Scientist: The target is a bacterial EVE domain-containing protein: MNINKSYWLLKTEPNEYSWDNLTQETEAIWDGVRAPAAIKNIKQMKPGDLAFIYHTGKERNIIGIAEITSLPYLNPDNNELVFKLIALEKLPKAVTLKQIKESGMFVDWDLVRLPRLSVVPVDTKQWETILKWSKT

The starting nanobody, numbered sequentially, is: EVQLQESGGGLVQAGGSLRLSCAASGRTFIIPVVGWFRQAPGKEREFVAEIWLVLGDTYYADSVKGRFTISRDNAKNTVYLQMNSLKPEDTAVYYCAAGSEASLRYGYWGQGTQVTVSS

A model of the two together, with the target as the first chain:
């Protein structure tokens, strides 16, 4: 296998920037991430990586899948670390934080352990489990 | 792109067994799920079985439960369908199909292999 791909989860407040907003753009820039732990994660991203889009606030669910389309770079307007992505597919059934927590399968996952982390690594078992749950 | 190739079809007597193979090649992404489907002449293609490749979970159509077993050999990039206690109504072209890590639809299909069960 020649796949060298990482998986991520990106948090966004849907009243500010939703999955629907992302789908309306040909290619979006993901910005507004300032916390050092999230910046460290962004620096590891590569084109072709995949990301879940997670709606925060009252929804607290995984809603869709996006593809990372650039290396991270500094926005020349404000020196913010940003990257580009495109929406790929909305999940048939959103996967809620409640479902994730109640399963007991994700206790060590940073989505659960670090509720303020907005850019979260996902391993292959976590990725496939969420995909499977979204189908059923 | 992903290419899927079925093998192992043929003619078998009712009550007999066959083992189908689905070999994947040319992959540029991780395949999370492989399924088997079948289509008899004049009928719609129907789901037979699927396996989730990282998790190992399996699911079967009611019509084949207890008779068919789906399994995987990840080192060989191959999925198997063991078909036991075959019946004439199992006669069909059998297709393997794959989803992608970013799509839940089966978007990649093999060319099919004929299974004929005579009584």
């Amino acid at each position: 296998m020649n796949i060298n791909k990482s998986y991520w989860l990106l948090k966004t407040e849907p009243n500010e920037y939703s999955w629907d907003n992302l789908t309306q753009e040909t290619e979006a820039i993901w910005d507004g991430v300032r916390a050092p732990a999230a910046i460290k994660n962004i620096k590891q991203m590569k084109p072709g990586d995949l990301a879940f889009i997670y709606h925060t606030g009252k929804e607290r669910n995984i809603i869709g899948i996006a593809e990372i389309t650039s290396l991270p770079y500094l926005n020349p307007d404000n020196n913010e670390l940003v990257f580009k992505l495109i929406a790929l597919e909305k999940l048939p059934k959103a996967v809620t934080l409640k479902q994730i927590k109640e399963s007991g399968m994700f206790v060590d996952w940073d989505l659960v352990r670090l509720p303020r982390l907005s850019v979260v690594p996902v391993d292959t078992k976590q990725w496939e489990t969420i995909l499977k749950w979204s189908k059923t | 792109e992903v290419q899927l190739q079925e093998s192992g079809g043929g003619l078998v007597q009712a009550g007999g067994s066959l083992r189908l193979s689905c070999a994947a090649s040319g992959r540029t992404f991780i395949i999370p799920v492989v399924g088997w489907f079948r289509q008899a002449p004049g009928k719609e293609r129907e789901f037979v079985a699927e396996i989730w490749l990282v998790l190992g979970d399996t699911y079967y159509a009611d019509s084949v439960k207890g008779r068919f077993t789906i399994s995987r050999d990840n080192a060989k990039n191959t999925v198997y369908l063991q078909m036991n206690s075959l019946k004439p109504e199992d006669t069909a072209v059998y297709y393997c199909a794959a989803g992608s890590e970013a799509s839940l639809r089966y978007g990649y299909w093999g060319q099919g292999t004929q299974v004929t069960v005579s009584s």

Where does it sit?

Colleague: Against the target's helix from Thr124 to Lys135 and neighbouring strand residues, including Tyr7, Leu50, Ile65 and Leu88. All structures and binding effects here are model predictions, so experiments might show otherwise.

Scientist: What do the CDR3 substitutions E101R and L104P do in the first round?

Colleague: Predicted affinity is far lower. Binder Glu101 pairs with target Lys5 and hydrogen-bonds to Tyr7, while binder Leu104 rests against target Pro92 and Leu131. The variant cannot be placed reliably, but arginine may repel the lysine, and proline may distort the loop.

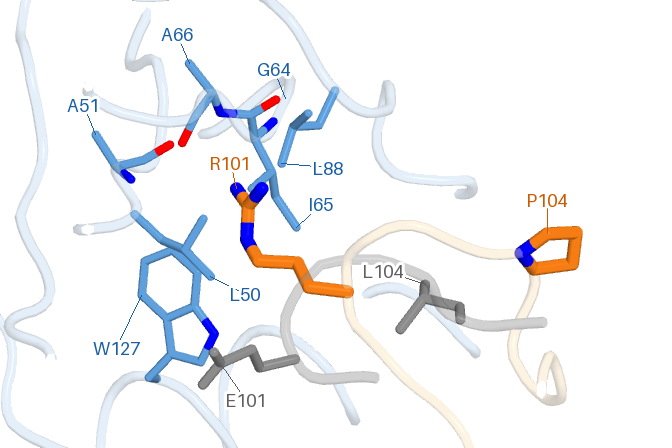
E101R and L104P near target Leu50 and Trp127, with old side chains gray, new ones orange and target residues blue. These views use one predicted model apiece and draw its polar contacts as dashes; the description keeps to bonds found in a majority of the models.

Scientist: And I30M in CDR1 with S103D in CDR3?

Colleague: The pair is predicted to be very harmful. Binder Ile30 touches target Ile3 and Tyr7, and binder Ser103 hydrogen-bonds to target Glu89. No dependable pose emerges; aspartate could repel that glutamate.

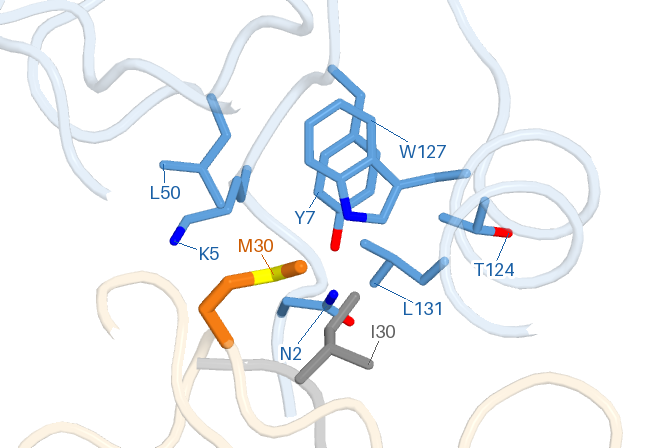
I30M beside target Lys5 and Tyr7.

Scientist: What about E101F and Y106W in CDR3?

Colleague: Predicted affinity decreases. The new contacts are uncertain, but phenylalanine cannot reproduce the salt bridge or side-chain hydrogen bond of binder Glu101. Binder Tyr106 only grazes target Lys135, though its replacement may also matter.

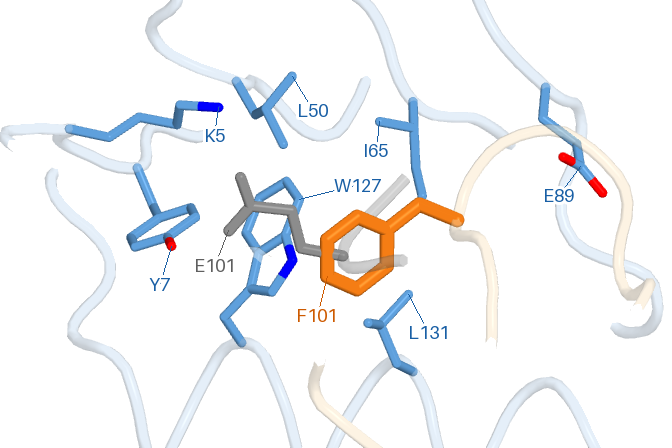
E101F near target Lys5, Tyr7 and Leu50.

Scientist: How do R27V and T28Y fare in CDR1?

Colleague: They are predicted to be harmless, with no real gain. Contact with target Met1 passes from binder Arg27 to Tyr28, and packing shifts elsewhere, perhaps an even trade. The starting sequence remains the working design.

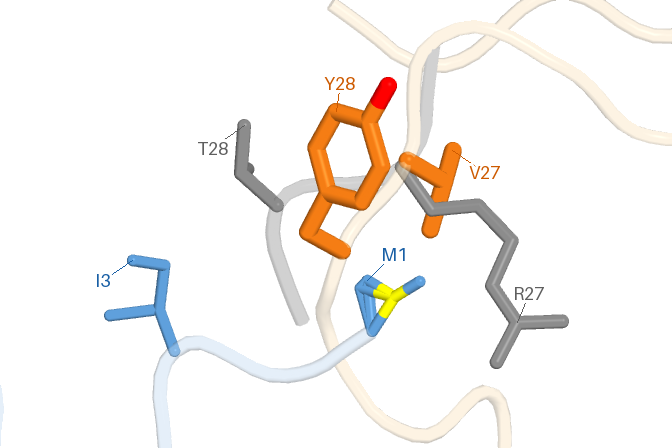
R27V and T28Y beside target Met1 and Ile3.

Scientist: And V54R in CDR2 with S103E?

Colleague: The predicted effect is strongly negative. Binder Val54 lies against target Lys125 and Glu128. Without a trustworthy pose, I can only infer that arginine crowds the helix, or that the new glutamate repels target Glu89.

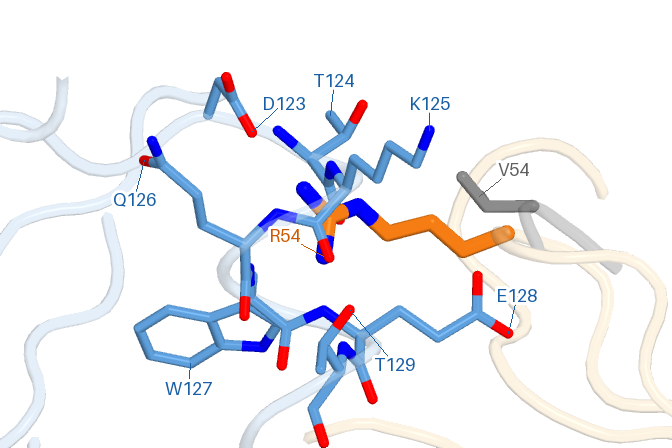
V54R near target Lys125 and Glu128.

Scientist: What happens with I30W plus D57Y in CDR2?

Colleague: Predicted affinity decreases sharply. Tyrosine lacks the charge for binder Asp57's salt bridge to target Lys132, and tryptophan may be too bulky near target Tyr7. Where either ring settles is unclear.

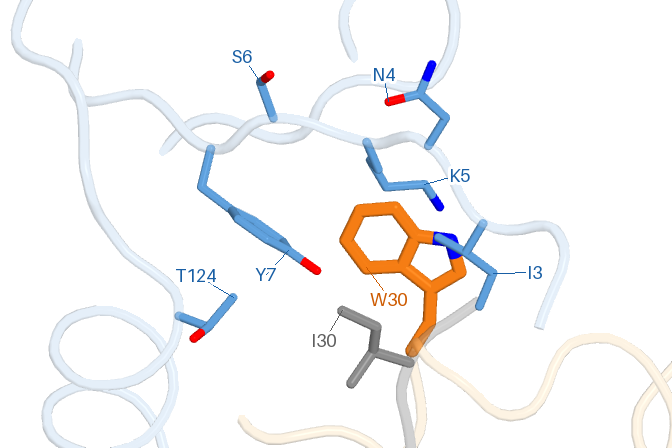
I30W near target Ile3 and Tyr7.

Scientist: What about A102Y and L104N in CDR3?

Colleague: Predicted affinity is much higher, and both enter the working design. Binder Ala102 hardly reaches the target's strands, whereas Tyr102 lies against their hydrophobic Ile65 and Leu88. Binder Asn104 keeps leucine's contacts with target Leu131 and Lys135, adding hydrogen bonds to Ser134 and the Leu131 backbone. Either gain could outweigh binder Ile30's lost packing against target Tyr7.

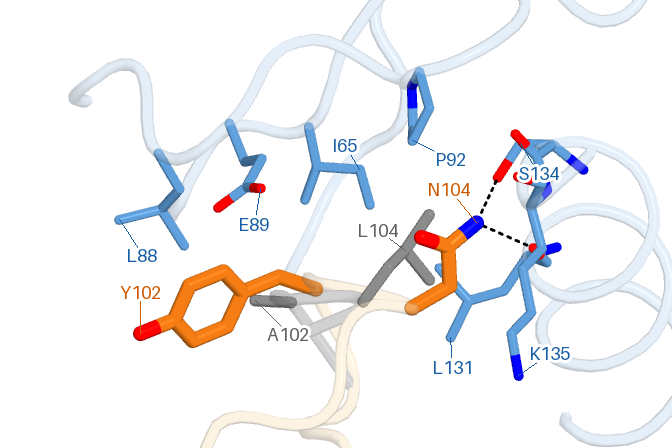
A102Y and L104N with target Ile65, Leu88, Leu131 and Ser134.

Scientist: And P32G in CDR1 with S100G in CDR3?

Colleague: Together they are predicted to be very harmful. Binder Pro32 rests on target Glu128 and Leu131, and binder Ser100 brushes that leucine. The variant has no clear placement; two glycines might loosen the loops in this sequence.

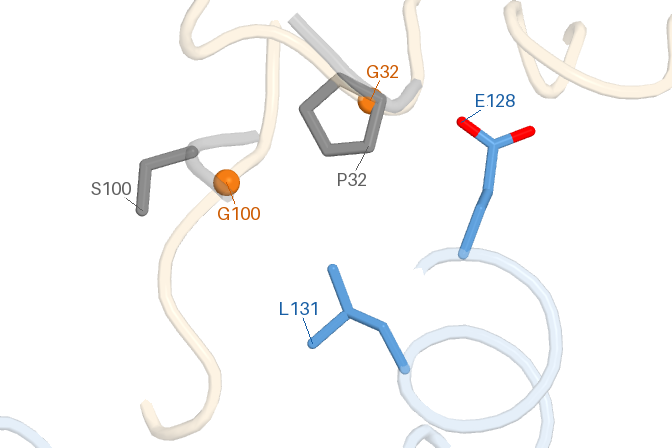
P32G and S100G near target Glu128 and Leu131.

Scientist: How does a round with L53K in CDR2 and N104G go?

Colleague: Predicted affinity is far lower. Glycine removes the side chain through which binder Asn104 hydrogen-bonds to the helix. Binder Leu53 scarcely touches target Glu128, but with the new pose unresolved, either substitution could be responsible.

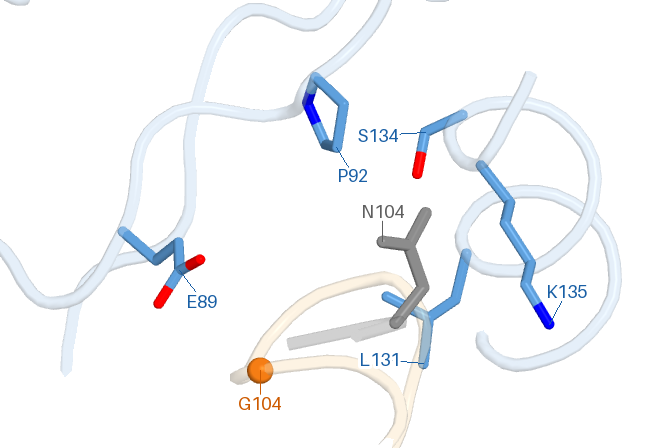
N104G near target Leu131 and Ser134.

Scientist: What about I30S with G99Q in CDR3?

Colleague: The predicted effect is negative. Binder position 30 makes only glancing contact either way. Unlike glycine, binder Gln99 hydrogen-bonds to target Lys135, as does the binder's Ser103 backbone now. However, binder Glu50 loses its salt bridge to that lysine, and Ser103 its bond to target Glu89, possibly outweighing the gains.

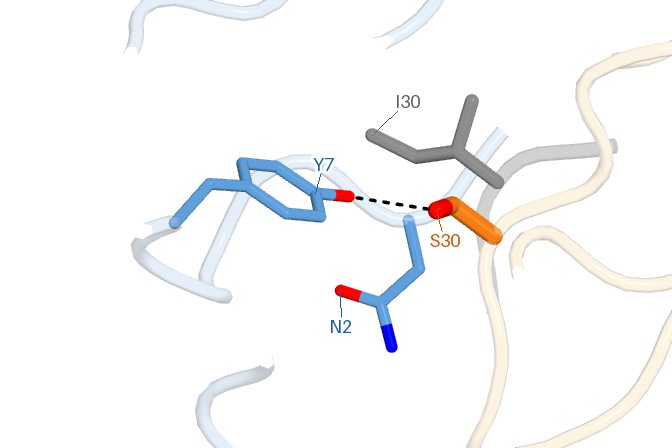
I30S beside target Asn2 and Tyr7.

Scientist: And W52K with L55D in CDR2?

Colleague: Predicted affinity decreases greatly. Binder Trp52 and Leu55 cover the target helix, including Glu128 and Lys132, whose carbon-rich stems can suit hydrophobic partners. Charged replacements probably spoil that fit, though their positions are uncertain.

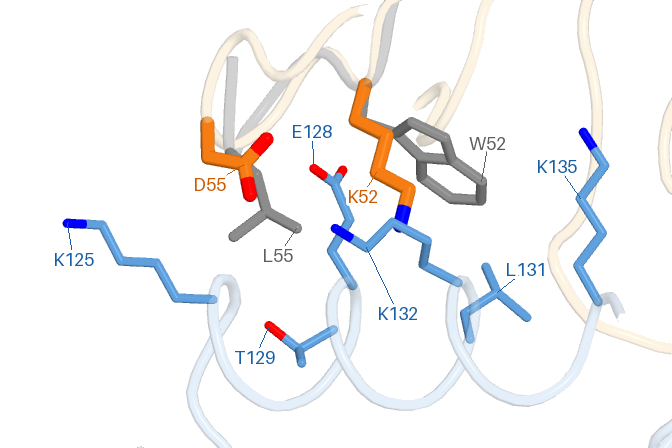
W52K and L55D near target Glu128, Leu131 and Lys132.

Scientist: What if P32G is paired with G99Q?

Colleague: Predicted affinity increases, so the working design takes both. Binder Gly32 trades proline's packing for a backbone hydrogen bond to target Glu128, and binder Ile31 gains contact with target Tyr7 and Thr124. Binder Gln99 again bonds to target Lys135 as the salt bridge from binder Glu50 disappears. Both substitutions appear in earlier unfavorable pairs, so their partners seem to matter.

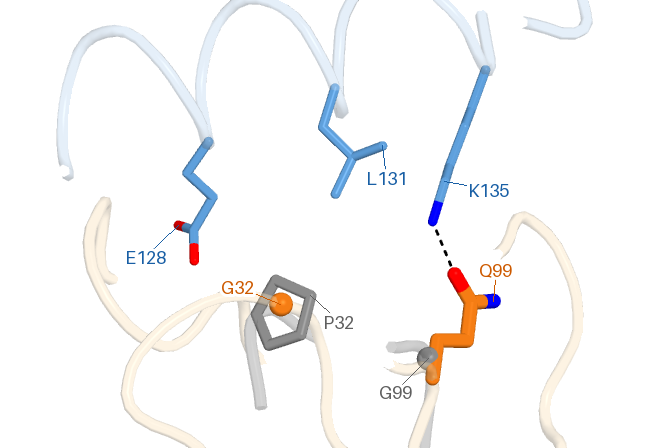
P32G and G99Q with target Glu128, Leu131 and Lys135.

Scientist: How about D57Y and Y59V in CDR2?

Colleague: The predicted effect is strongly negative. Binder Asp57 and Tyr59 both hold target Lys132, by a salt bridge and a hydrogen bond respectively. No reliable pose results, perhaps because that lysine loses both partners.

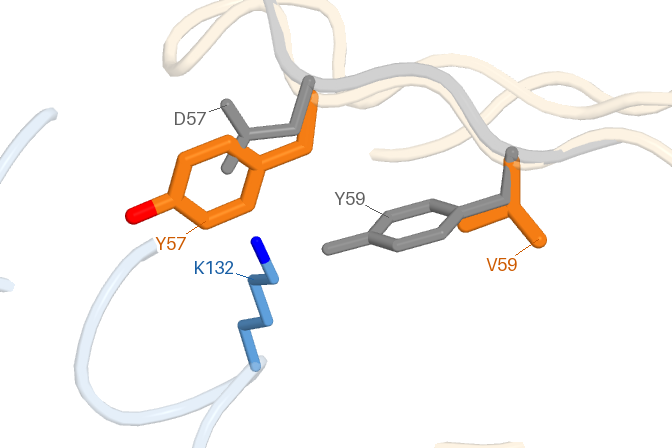
D57Y and Y59V near target Lys132.

Scientist: And D57Y with S100G?

Colleague: Predicted affinity is again much lower, and the placement is doubtful. Binder Ser100 only skims target Leu131, so losing the salt bridge to target Lys132 seems the likelier cause.

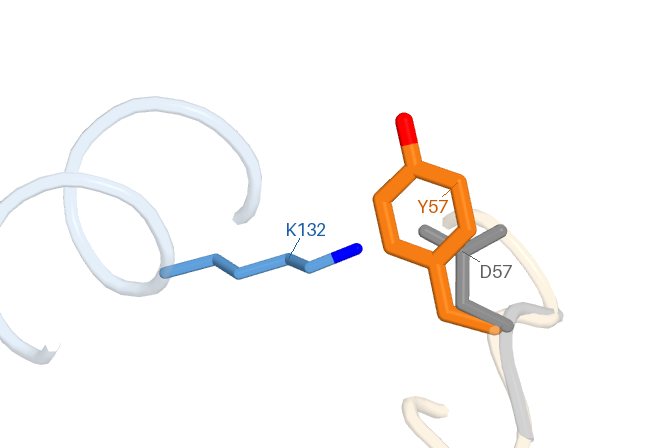
D57Y beside target Lys132.

Scientist: What about Y59V with S100G?

Colleague: This pair is predicted to be helpful and joins the working design. Binder Val59 gives up tyrosine's hold on target Lys132, and binder Gly100 makes no lasting contact. Binder Asp57 gains packing against that lysine, but the contacts hardly explain the improvement. The comparison does implicate D57Y in the previous two rounds.

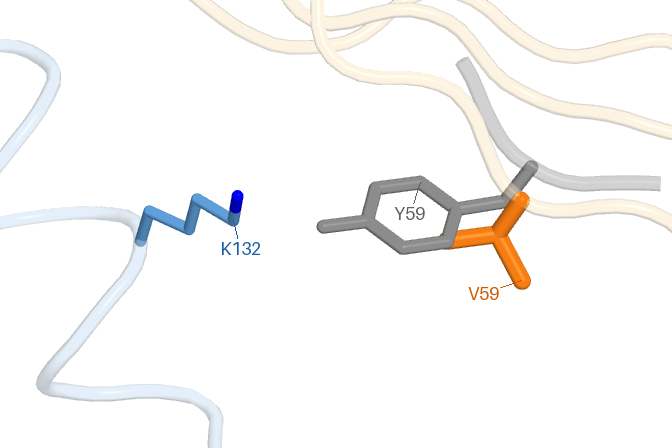
Y59V beside target Lys132.

Scientist: And I31M in CDR1 with L53F in CDR2?

Colleague: Predicted affinity is essentially unchanged, so neither is kept. Binder Met31 touches target Tyr7, Thr124, Trp127 and Glu128, just as isoleucine does. Binder position 53 bonds to target Glu128 through its backbone, which may explain why phenylalanine also serves.

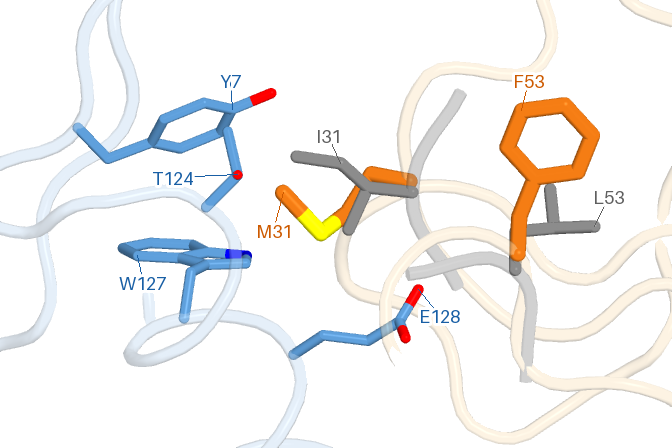
I31M and L53F with target Tyr7, Thr124, Trp127 and Glu128.

Scientist: Which design comes out best?

Colleague: The one carrying P32G, Y59V, G99Q, S100G, A102Y and L104N, with a confidently modelled interface and far higher predicted affinity than the start: EVQLQESGGGLVQAGGSLRLSCAASGRTFIIGVVGWFRQAPGKEREFVAEIWLVLGDTVYADSVKGRFTISRDNAKNTVYLQMNSLKPEDTAVYYCAAQGEYSNRYGYWGQGTQVTVSS

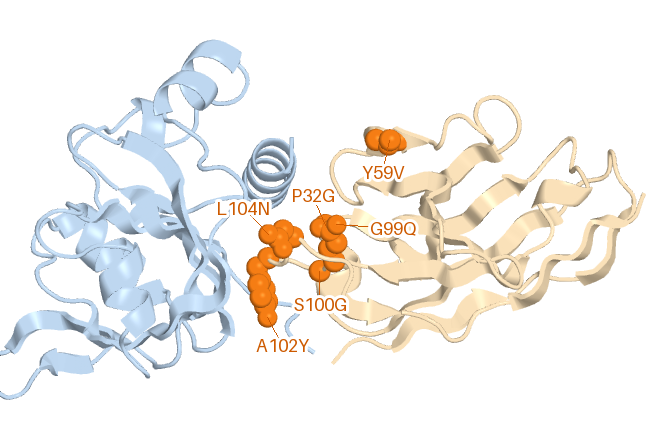
The final complex, with the target pale blue, the binder pale orange and side chains that differ from the start as orange spheres.

Scientist: So what does this target want from a binder?

Colleague: The predictions favor acidic partners for two target lysines: binder Asp57 for Lys132 and binder Glu101 for Lys5. They favor hydrophobic side chains at binder positions 31, 52, 54 and 55 along the helix, while the binder's backbone at 32 and 53 to 55 hydrogen-bonds to target Glu128.

The largest predicted gain comes jointly from the binder's aromatic Tyr102 and small, polar Asn104, although in the final design the asparagine rests on target Pro92 without its earlier hydrogen bonds. Binder Gly32 with Gln99, which reaches target Lys135, is also favored as a pair.

The predictions argue against tyrosine at binder position 57. Less certainly, since the substitutions come in pairs, they disfavor replacing binder Glu101 or Ile30, acids at 103, and charges at 52, 54 or 55. Context matters too: glycines at binder positions 32 and 100 are predicted to be very harmful in one sequence, yet both belong to the best design, alongside Gln99 and Val59.